# Editing an antibody Fv against a Roseobacteraceae serine protease

A glutamate on a helix near the N terminus is the most distinctive residue of this site: the starting antibody meets its single negative charge with two arginines. The target is a serine protease from Roseobacteraceae, possibly one domain of it, and the binder is an Fv. All structures and binding effects described here are computed predictions, not experimental findings.

Target sequence: MLNGLRAEAGLAPLSASSALEKAARRHARDMARRGFFAHSGSDGSDVMDRARRAGYRPCQIAENIAKGQRSVEEVVADWMTSPGHRRNMLNDGVRDYGMVRGDGNVWVLVLGRDGC

Starting Fv: VH: EVQLQQSGAELVKPGASVKLSCTASGFDFKSSYIHWVKQRPEQGLEWIGRISPRDGKTRYDPKFQGKATITADTSSNSAYLQVSSLTSEDTAVYYCARRRTLLLVFMYWGQGTSVTVSS VL: DIQMTQTTSSLSASLGDRVTISCRASQDVDENVNWYQQKPDGTVKLLIYYSDMLRSGVPSRFSGSGSGTDYSLTISNLEQEDVATYFCQQMNRYPVTFGGGTKLEIK

The predicted pose of the binder on its target:
């Protein structure tokens, strides 16, 4: 889904990253367990902090979050209607991603590039 | 390689109909939308409508409702534009263009088909 | 319907110049404004999509900007091959609409 969209736009495909997936999973769990919906974690962390804690060395990082969508197709379509979320998915500088659907249908997509 | 190959130029009489074709290759025809765009001589671009080849559903600019008919044939990977009751106002170049479901832009255009309506 | 307005229909500039072509939407289009180049032979190709995203293979002297209702295409270091008509387009709402076009010539 995401890489098909990027390929049509002439962008490099993204590689799945276990580190970014771990960062995404932890944030999704935090939001579900603590009952909030925000990019900032309950401990004050941002997506950069969470990626580093998960073992990623980001030089670029971006995050999309959503709640309530029932499929990857639905959440990607909704993000494409939002300029900020759309810009993150079509970002030419990122190479890796991690995406999870957590409890309560909380979705987290983390996009990154390491070693710049 | 994504390509949209359009049929050749047409010289037609007023009152007749013309059917133009747009043949796709290099992509999944059923998962795309095919759009048609009109350009009269020395004029701008004017959207006619589009079709989803998967289910045949169409959408038109109201100005072309009843004038233009868009169809598709998935077995030949082709979309068609029929323009009826031709007048001099229908003399134009007609383009087909491809859009994916989520990417709201015409990434690929056909080369255009010139239609001349002449007595 | 959303009207797309390019108030400059024709523009003459010199090689090496920087030119900016404006496009105004009659309402907010969520930055879904695309820019197309039509060469004199009728060939149409995409330059910029979603306001500022450069299509792969398009020279970096082309750039786009804008939000809300006001959008622009900028061509820096103008070259002879840039002689064309430039159209803005919105696809945020049906019907899809185009600006009237801006014809660029090199003097």
């Amino acid at each position: 889904m995401l890489n098909g969209l990027r390929a049509e736009a002439g962008l490099a495909p993204l590689s799945a990253s276990s580190a970014l997936e771990k960062a995404a999973r932890r944030h999704a769990r935090d939001m579900a367990r603590r009952g909030f919906f925000a990019h900032s974690g309950s401990d004050g962390s941002d997506v950069m902090d969470r990626a580093r804690r998960a073992g990623y060395r980001p030089c670029q990082i971006a995050e999309n979050i959503a709640k309530g969508q029932r499929s990857v197709e639905e959440v990607v379509a909704d993000w494409m209607t939002s300029p900020g979320h759309r810009r993150n998915m079509l970002n030419d500088g990122v190479r890796d991603y991690g995406m999870v659907r957590g409890d309560g249908n909380v979705w987290v997509l983390v996009l990154g590039r390491d070693g710049c | 390689e994504v390509q949209l190959q359009q049929s050749g130029a047409e010289l037609v009489k007023p009152g007749a109909s013309v059917k133009l074709s747009c043949t796709a290759s290099g992509f999944d025809f059923k998962s795309s939308y095919i759009h048609w765009v009109k350009q009269r001589p020395e004029q701008g671009l004017e959207w006619i409508g589009r079709i989803s080849p998967r289910d045949g559903k169409t959408r038109y600019d109201p100005k072309f409702q009843g004038k233009a008919t868009i169809t598709a044939d998935t077995s030949s990977n082709s979309a068609y534009l029929q323009v009826s009751s031709l007048t001099s106002e229908d003399t134009a170049v007609y383009y087909c263009a491809r859009r994916r479901t989520l990417l709201l832009v015409f990434m690929y255009w056909g080369q255009g088909t010139s239609v001349t309506v002449s007595s | 319907d959303i009207q797309m307005t390019q108030t400059t229909s024709s523009l003459s500039a010199s090689l090496g110049d920087r030119v900016t072509i404006s496009c105004r939407a009659s309402q907010d289009v969520d930055e879904n404004v695309n820019w197309y180049q039509q060469k004199p032979d009728g060939t149409v190709k995409l330059l910029i999509y979603y306001s500022d995203m450069l299509r792969s293979g398009v020279p970096s002297r082309f750039s786009g900007s804008g939000s809300g209702t006001d959008y622009s295409l900028t061509i820096s270091n103008l070259e002879q091959e840039d002689v064309a008509t430039y159209f803005c387009q919105q696809m945020n709402r049906y019907p899809v609409t185009f600006g009237g076009g801006t014809k660029l010539e090199i003097k």

Numbering is sequential along each chain. Binder residues are labelled VH or VL, and unlabelled residues belong to the target.

At the start, VH R98 and VH R100 of CDR-H3 form salt bridges with the glutamate, E8, while VH L102, VH L103 and VH M107 cover nearby nonpolar residues. The light chain lies against M80, P83, R86, R87 and L90. Each trial edits the template, meaning the best design so far, and is compared with it.

## 1. VH R98F and VL D30N/Y49Q/Y50L

Introducing VH R98F and VL D30N/Y49Q/Y50L greatly decreases the binder's predicted affinity for the target. The variant has no reliable placement, so only the old contacts can be read. Phenylalanine cannot form the salt bridge from VH R98 to E8, and leucine replaces the VL Y50 ring that covers M80, R86 and L90. VL D30 has a backbone hydrogen bond to R86, while framework VL Y49 only grazes A9 and L90. No single edit can be blamed, and the template stays.

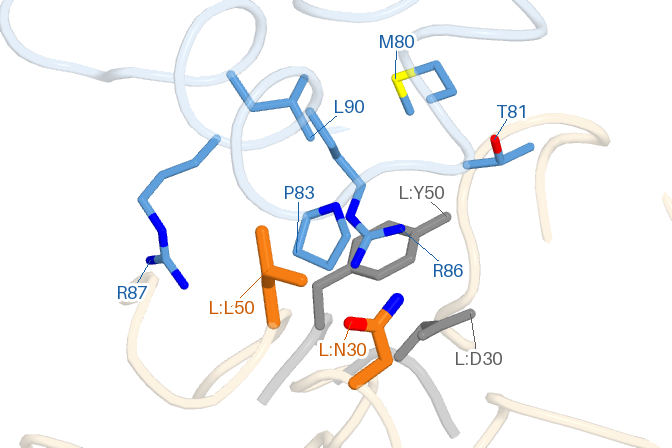
VL Y50L and VL D30N near M80, P83, R86, R87 and L90, with old side chains gray, new ones orange and target residues blue. The close-ups each come from a single predicted structure, whose polar contacts are dashed; the text counts only contacts that most of the models share.

## 2. VH R100G/L102S and VL Y50F/S56E

Predicted binding to the target after VH R100G/L102S and VL Y50F/S56E: much reduced. Again the docking is uncertain. Glycine removes a side chain that both lies against E8 and pairs with its charge, and serine offers little in place of the VH L102 contacts with M1 and A77. In CDR-L2, VL Y50 loses its hydroxyl and VL S56, at the edge of the site by G10, becomes charged. Lost CDR-H3 packing is one plausible cause. The edits are dropped.

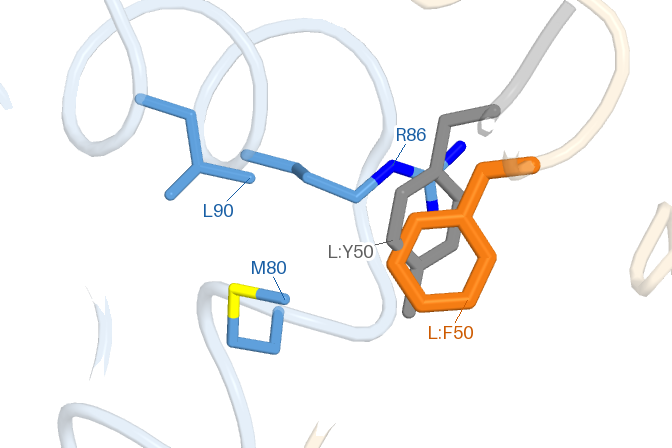
VL Y50F beside M80, R86 and L90.

## 3. VH R100I/L102F and VL Y50L/S56Y

The binder is changed by VH R100I/L102F and VL Y50L/S56Y. What follows for binding is a large predicted impairment. Both CDR-H3 replacements are hydrophobic, but isoleucine gives up a salt bridge to E8, and phenylalanine is bulkier than the leucine beside M1 and A77. VL Y50 again loses its ring, while peripheral VL S56 gains one. With no dependable pose, these effects cannot be separated, and the starting design remains the template.

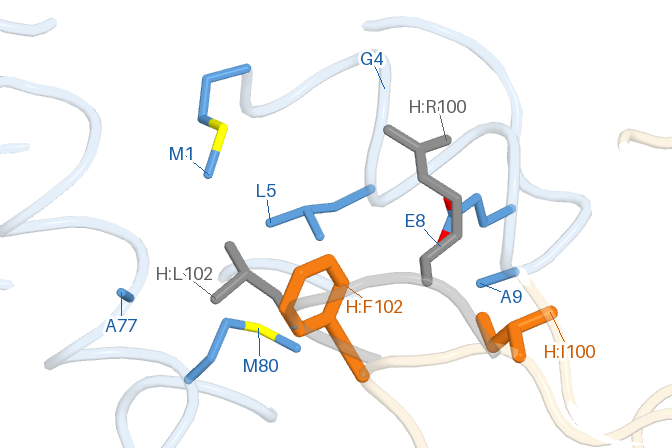
VH L102F and VH R100I near M1, L5, E8, A77 and M80.

## 4. VH R100H

Binding with VH R100H is predicted to improve. Histidine still rests against E8 but forms no salt bridge, so this position apparently does not need a positive charge, perhaps because VH R98 already supplies one. Elsewhere, VL S56 gains a hydrogen bond to the G10 backbone. However, VH L103 leaves A9, VL D30 loses its bond to R86, and VL E31 loses its salt bridge with R87. The contacts alone do not explain the gain. This variant becomes the template.

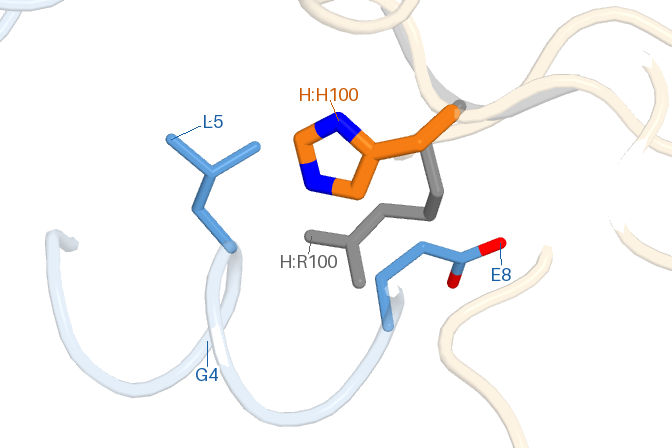
VH R100H beside G4, L5 and E8.

## 5. VL M53R

Introducing VL M53R sharply lowers the predicted affinity. In the template, this CDR-L2 methionine lies against L90, a pairing of two nonpolar side chains. Arginine brings a positive charge to that patch, in a region that already holds R86 and R87. A poorer hydrophobic match or charge repulsion may be responsible, but the variant cannot be placed well enough to tell. Methionine is kept.

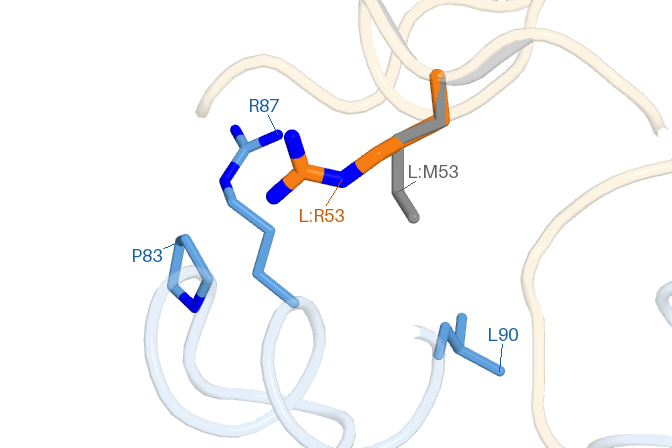
VL M53R near P83, R87 and L90, with the variant laid onto the template's pose.

## 6. VH H100N/L102I and VL E31A/Y50H

Predicted binding after VH H100N/L102I and VL E31A/Y50H: far weaker. No trustworthy complex emerges. Asparagine removes the ring next to E8, and isoleucine moves the side-chain branch closer to the backbone where VH L102 meets A77. Alanine deletes a negative charge lying loosely by R87, and histidine presents a smaller ring to R86 than VL Y50 does. Any of these could contribute, and none is carried forward.

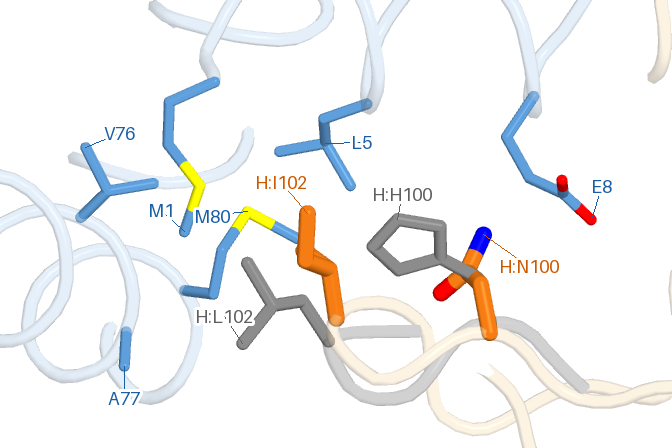
VH L102I and VH H100N near L5, E8, V76 and A77, with the variant laid onto the template's pose.

## 7. VH H100Y/T101F and VL D30Y/M91L

The binder is changed by VH H100Y/T101F and VL D30Y/M91L. What follows is a predicted enhancement of binding. VH Y100 spans G4, L5 and E8, where histidine reaches only E8. VH F101 lies against E73, and VL Y30 in CDR-L1 covers P83 and makes a backbone hydrogen bond to R86; neither predecessor has a lasting contact in the template. VL position 91, in CDR-L3, makes no stable contact before or after.

Nearby, VH R54 in CDR-H2 gains a salt bridge with E73, and VH L102 extends to L5 and V76. VH M107 leaves A9 and VL S56 leaves G10. The three new rings plausibly help by burying more helix surface, although this trial cannot divide the credit. All four edits enter the template.

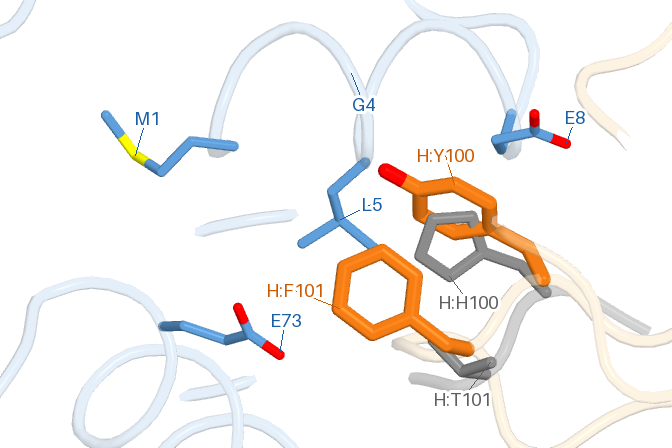
VH H100Y and VH T101F beside G4, L5, E8 and E73.

## 8. VH R98W/Y100S/M107L and VL Y50F

Binding with VH R98W/Y100S/M107L and VL Y50F is predicted to worsen greatly. Tryptophan removes the remaining salt bridge to E8, and serine is too small to cover G4, L5 and E8 as tyrosine does. The other edits look milder: VH M107 only brushes E8, and VL F50 retains a ring. Stripping E8 of two partners may explain the loss, though the pose is unresolved. The template is unchanged.

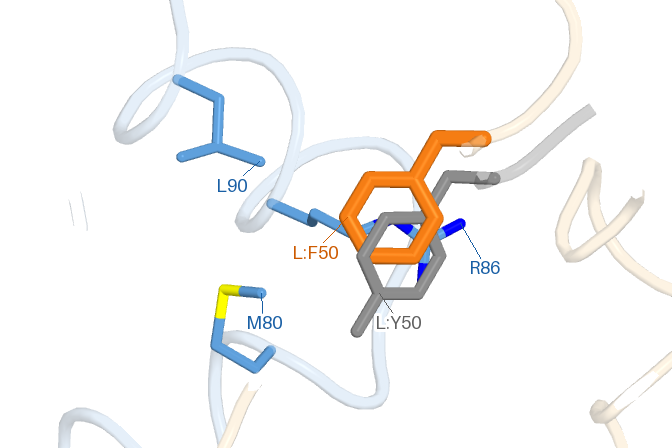
VL Y50F next to M80, R86 and L90.

## 9. VH R98Y/Y100F/L103I and VL D52L

Introducing VH R98Y/Y100F/L103I and VL D52L causes a large fall in predicted affinity. The model finds no convincing arrangement. Two salt bridges become impossible at once, VH R98 with E8 and VL D52 with R87, which may leave both target charges poorly compensated. The edits at VH Y100 and VH L103 are conservative, but both alter side chains lying on L5 and E8, so they cannot be assumed harmless. The variant is set aside.

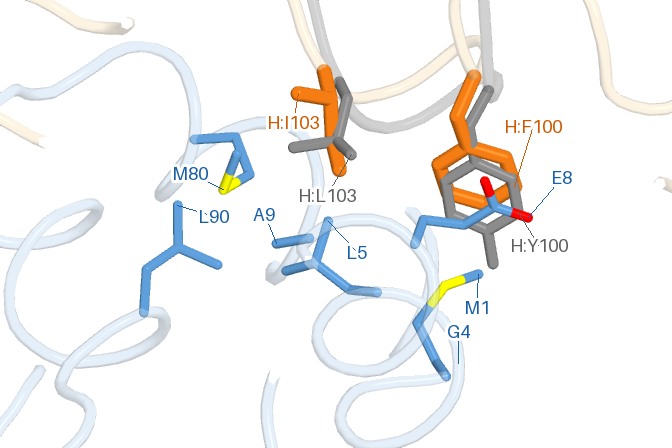
VH L103I and VH Y100F near G4, L5, E8 and A9.

## 10. VH Y100W/L103Y and VL Y30A/Y50I

Binding to the target after VH Y100W/L103Y and VL Y30A/Y50I: greatly reduced, by prediction. The heavy-chain edits enlarge two residues that share L5 and E8, possibly crowding that helix. The light-chain edits remove the rings over P83 and over M80, R86 and L90. Without a reliable pose, too much bulk on one side cannot be told from too little on the other. The template stands.

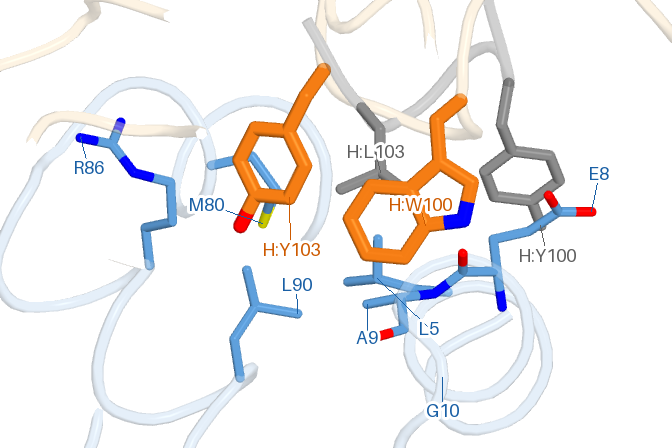
VH L103Y and VH Y100W near L5, E8, A9 and M80, with the variant laid onto the template's pose.

## 11. VH Y100H

The binder is changed by VH Y100H alone. The predicted result is a severe impairment. Histidine keeps E8 but gives up G4 and L5. Both contacts with E73, from VH R54 and VH F101, disappear, as does that of VH L102 with V76. VL S56 regains G10, evidently without compensating. This reversion isolates one edit of trial 7 and suggests that tyrosine both covers the N-terminal helix and positions its neighbours. Histidine outperforms arginine in trial 4, but here tyrosine is favored and retained.

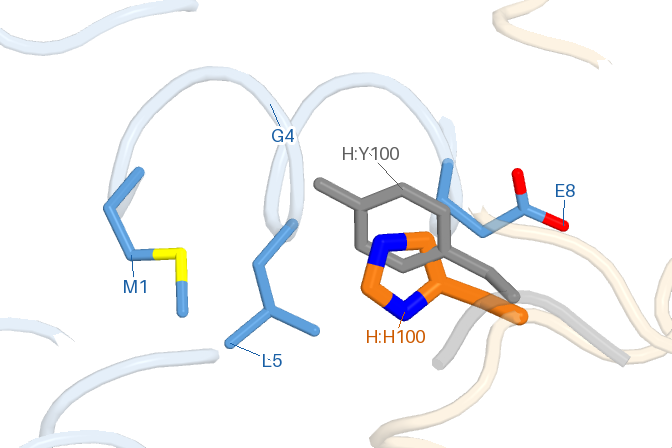
VH Y100H beside M1, G4, L5 and E8.

## 12. VH F101Y/L102I/L103I and VL Y30S

Binding with VH F101Y/L102I/L103I and VL Y30S is predicted to worsen substantially. VH Y101 only skims M1 and E73, VH I102 loses V76, and VH I103 loses E8. VL S30 sits loosely by P83 and R86, without the hydrogen bond. The VH R54 salt bridge, the VL Y50 contact with L90 and a hydrogen bond from VL Y49 to the A9 backbone also go. Since isoleucine and leucine are isomers, shape may matter as well as hydrophobicity, though neither swap is tested alone. None of the edits is kept.

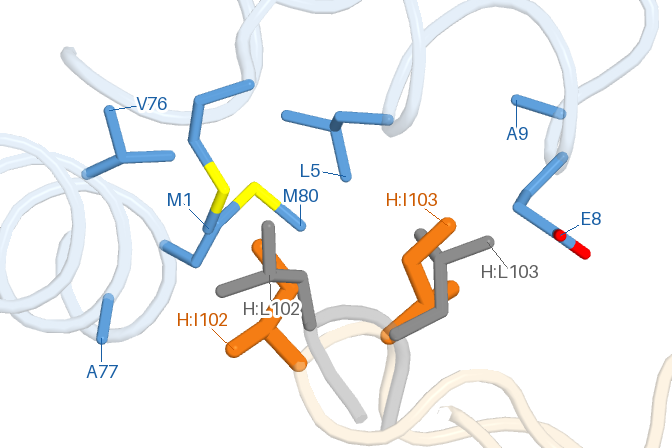
VH L102I and VH L103I near L5, E8, V76 and A77.

## 13. VH R98K/F101L/L102F and VL Y50T

Introducing VH R98K/F101L/L102F and VL Y50T is predicted to decrease affinity steeply. Lysine preserves the charge facing E8 but has less reach and fewer hydrogen-bond donors than arginine. Leucine replaces the ring on E73, phenylalanine adds bulk among L5, V76 and A77, and threonine is too short to span M80, R86 and L90. The complex is too uncertain to show which matters most, and the template is retained.

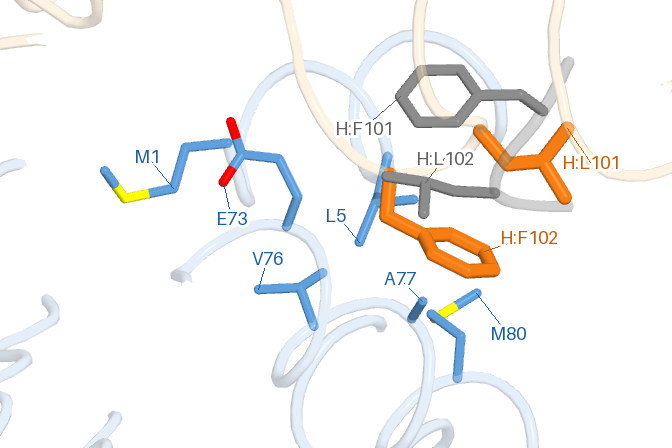
VH L102F and VH F101L near L5, E73, V76 and A77.

## 14. VL M53R

Predicted binding after VL M53R, now on the template from trial 7: reduced. This time the variant can be placed. Arginine keeps the contact with L90 and adds a hydrogen bond to its backbone, so the contacts do not account for the decline. The cost of partly burying a charge may outweigh the new bond, which would also fit trial 5. Methionine again stays.

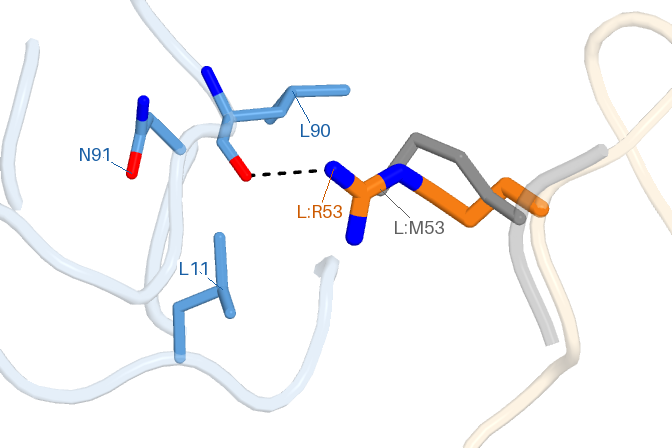
VL M53R near L11, L90 and N91.

## 15. VH R99A

The binder is changed by VH R99A. What follows is a large predicted loss of binding. Neither side chain has a persistent target contact, yet the pose shifts. VH F101 moves onto G4 and L5 and makes a backbone hydrogen bond to E8, while VH Y100 loses G4 and the salt bridges of VH R54 and VH R98 break. VH R99 probably acts indirectly, by supporting the conformation of CDR-H3. It remains in the template.

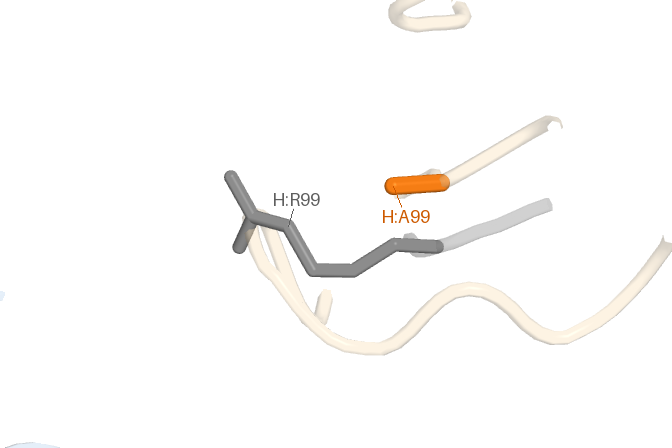
VH R99A, with no target residue close enough to be drawn.

## 16. VH L103T

Binding with VH L103T is predicted to worsen markedly. Leucine sits against L5 and E8, whereas the shorter, more polar threonine only grazes L5 and M80. The effect reaches the light chain: VL Y30 and VL Y49 lose their hydrogen bonds, and VL Y50 leaves L90, although VL N32 gains a hydrogen bond to R86. This single edit suggests that the leucine helps seat both chains on the target. It is not adopted.

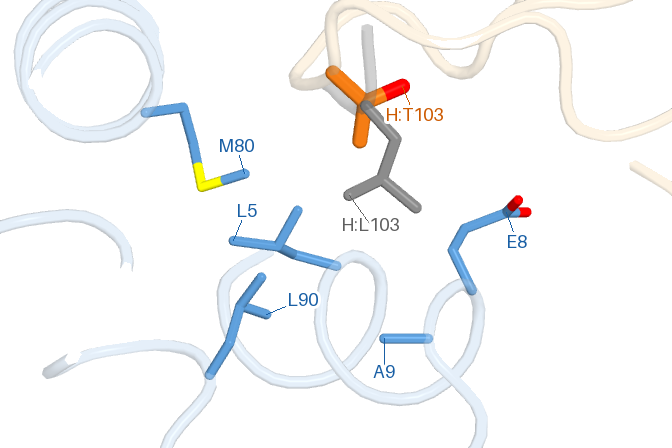
VH L103T near L5, E8, A9, M80 and L90.

## 17. VH Y100F/L102K and VL Y30E/D52S

Introducing VH Y100F/L102K and VL Y30E/D52S greatly decreases the predicted affinity. VH F100 preserves the contacts with G4, L5 and E8, but VH K102 abandons L5 and V76, lying instead along A77 and M80. VL E30 hardly engages P83 or R86 despite its favorable charge, and VL S52 loses the salt bridge with R87.

VH F101 picks up L5 and A77, and VH M107 gains E8. Against this, VH L103 leaves L5, and the VH R54 salt bridge and VL Y49 hydrogen bond are lost. Lysine in a nonpolar patch and weaker light-chain contacts are plausible causes. The template stays.

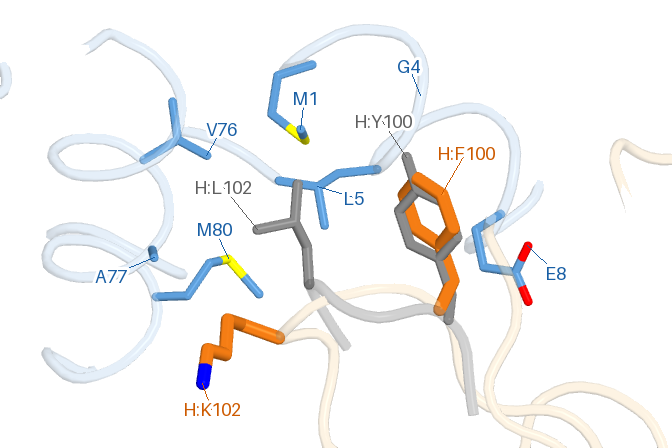
VH Y100F and VH L102K near G4, L5, E8, V76, A77 and M80.

## What the target favors in a binder

The best design is that of trial 7, carrying VH R100Y/T101F and VL D30Y/M91L relative to the start. Its predicted binding is far better than that of the starting Fv, and its interface is modelled with moderate confidence.

Final Fv: VH: EVQLQQSGAELVKPGASVKLSCTASGFDFKSSYIHWVKQRPEQGLEWIGRISPRDGKTRYDPKFQGKATITADTSSNSAYLQVSSLTSEDTAVYYCARRYFLLLVFMYWGQGTSVTVSS VL: DIQMTQTTSSLSASLGDRVTISCRASQDVYENVNWYQQKPDGTVKLLIYYSDMLRSGVPSRFSGSGSGTDYSLTISNLEQEDVATYFCQQLNRYPVTFGGGTKLEIK

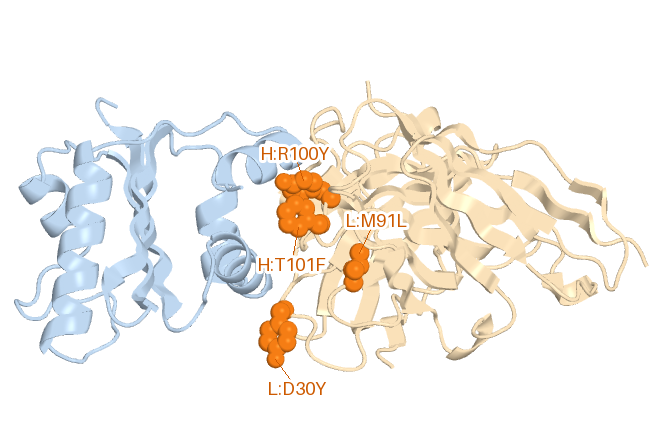
The final complex, with the target pale blue, the binder pale orange and side chains that differ from the start as orange spheres.

The predictions favor a CDR-H3 that covers the helices with aromatic and nonpolar side chains. Single edits support tyrosine at VH 100 over G4, L5 and E8, leucine at VH 103 against L5 and E8, and arginine at VH 99 away from the target. They also favor methionine over arginine at VL 53, beside L90.

The other preferences rest on modelled contacts and combined edits. These are phenylalanine at VH 101 on E73, leucine at VH 102 among L5, V76 and A77, and tyrosines at VL 30 over P83, VL 49 by the A9 backbone, and VL 50 across M80, R86 and L90. Complementary charges surround this packing: VH R98 pairs with E8, VH R54 with E73, and VL E31 and VL D52 with R87.

The predictions argue against shrinking VH Y100 or VH L103, placing positive charge against the nonpolar patches, and replacing several contact residues at once with loss of their rings or salt bridges. They also caution against treating a loop residue as dispensable merely because it does not touch the target.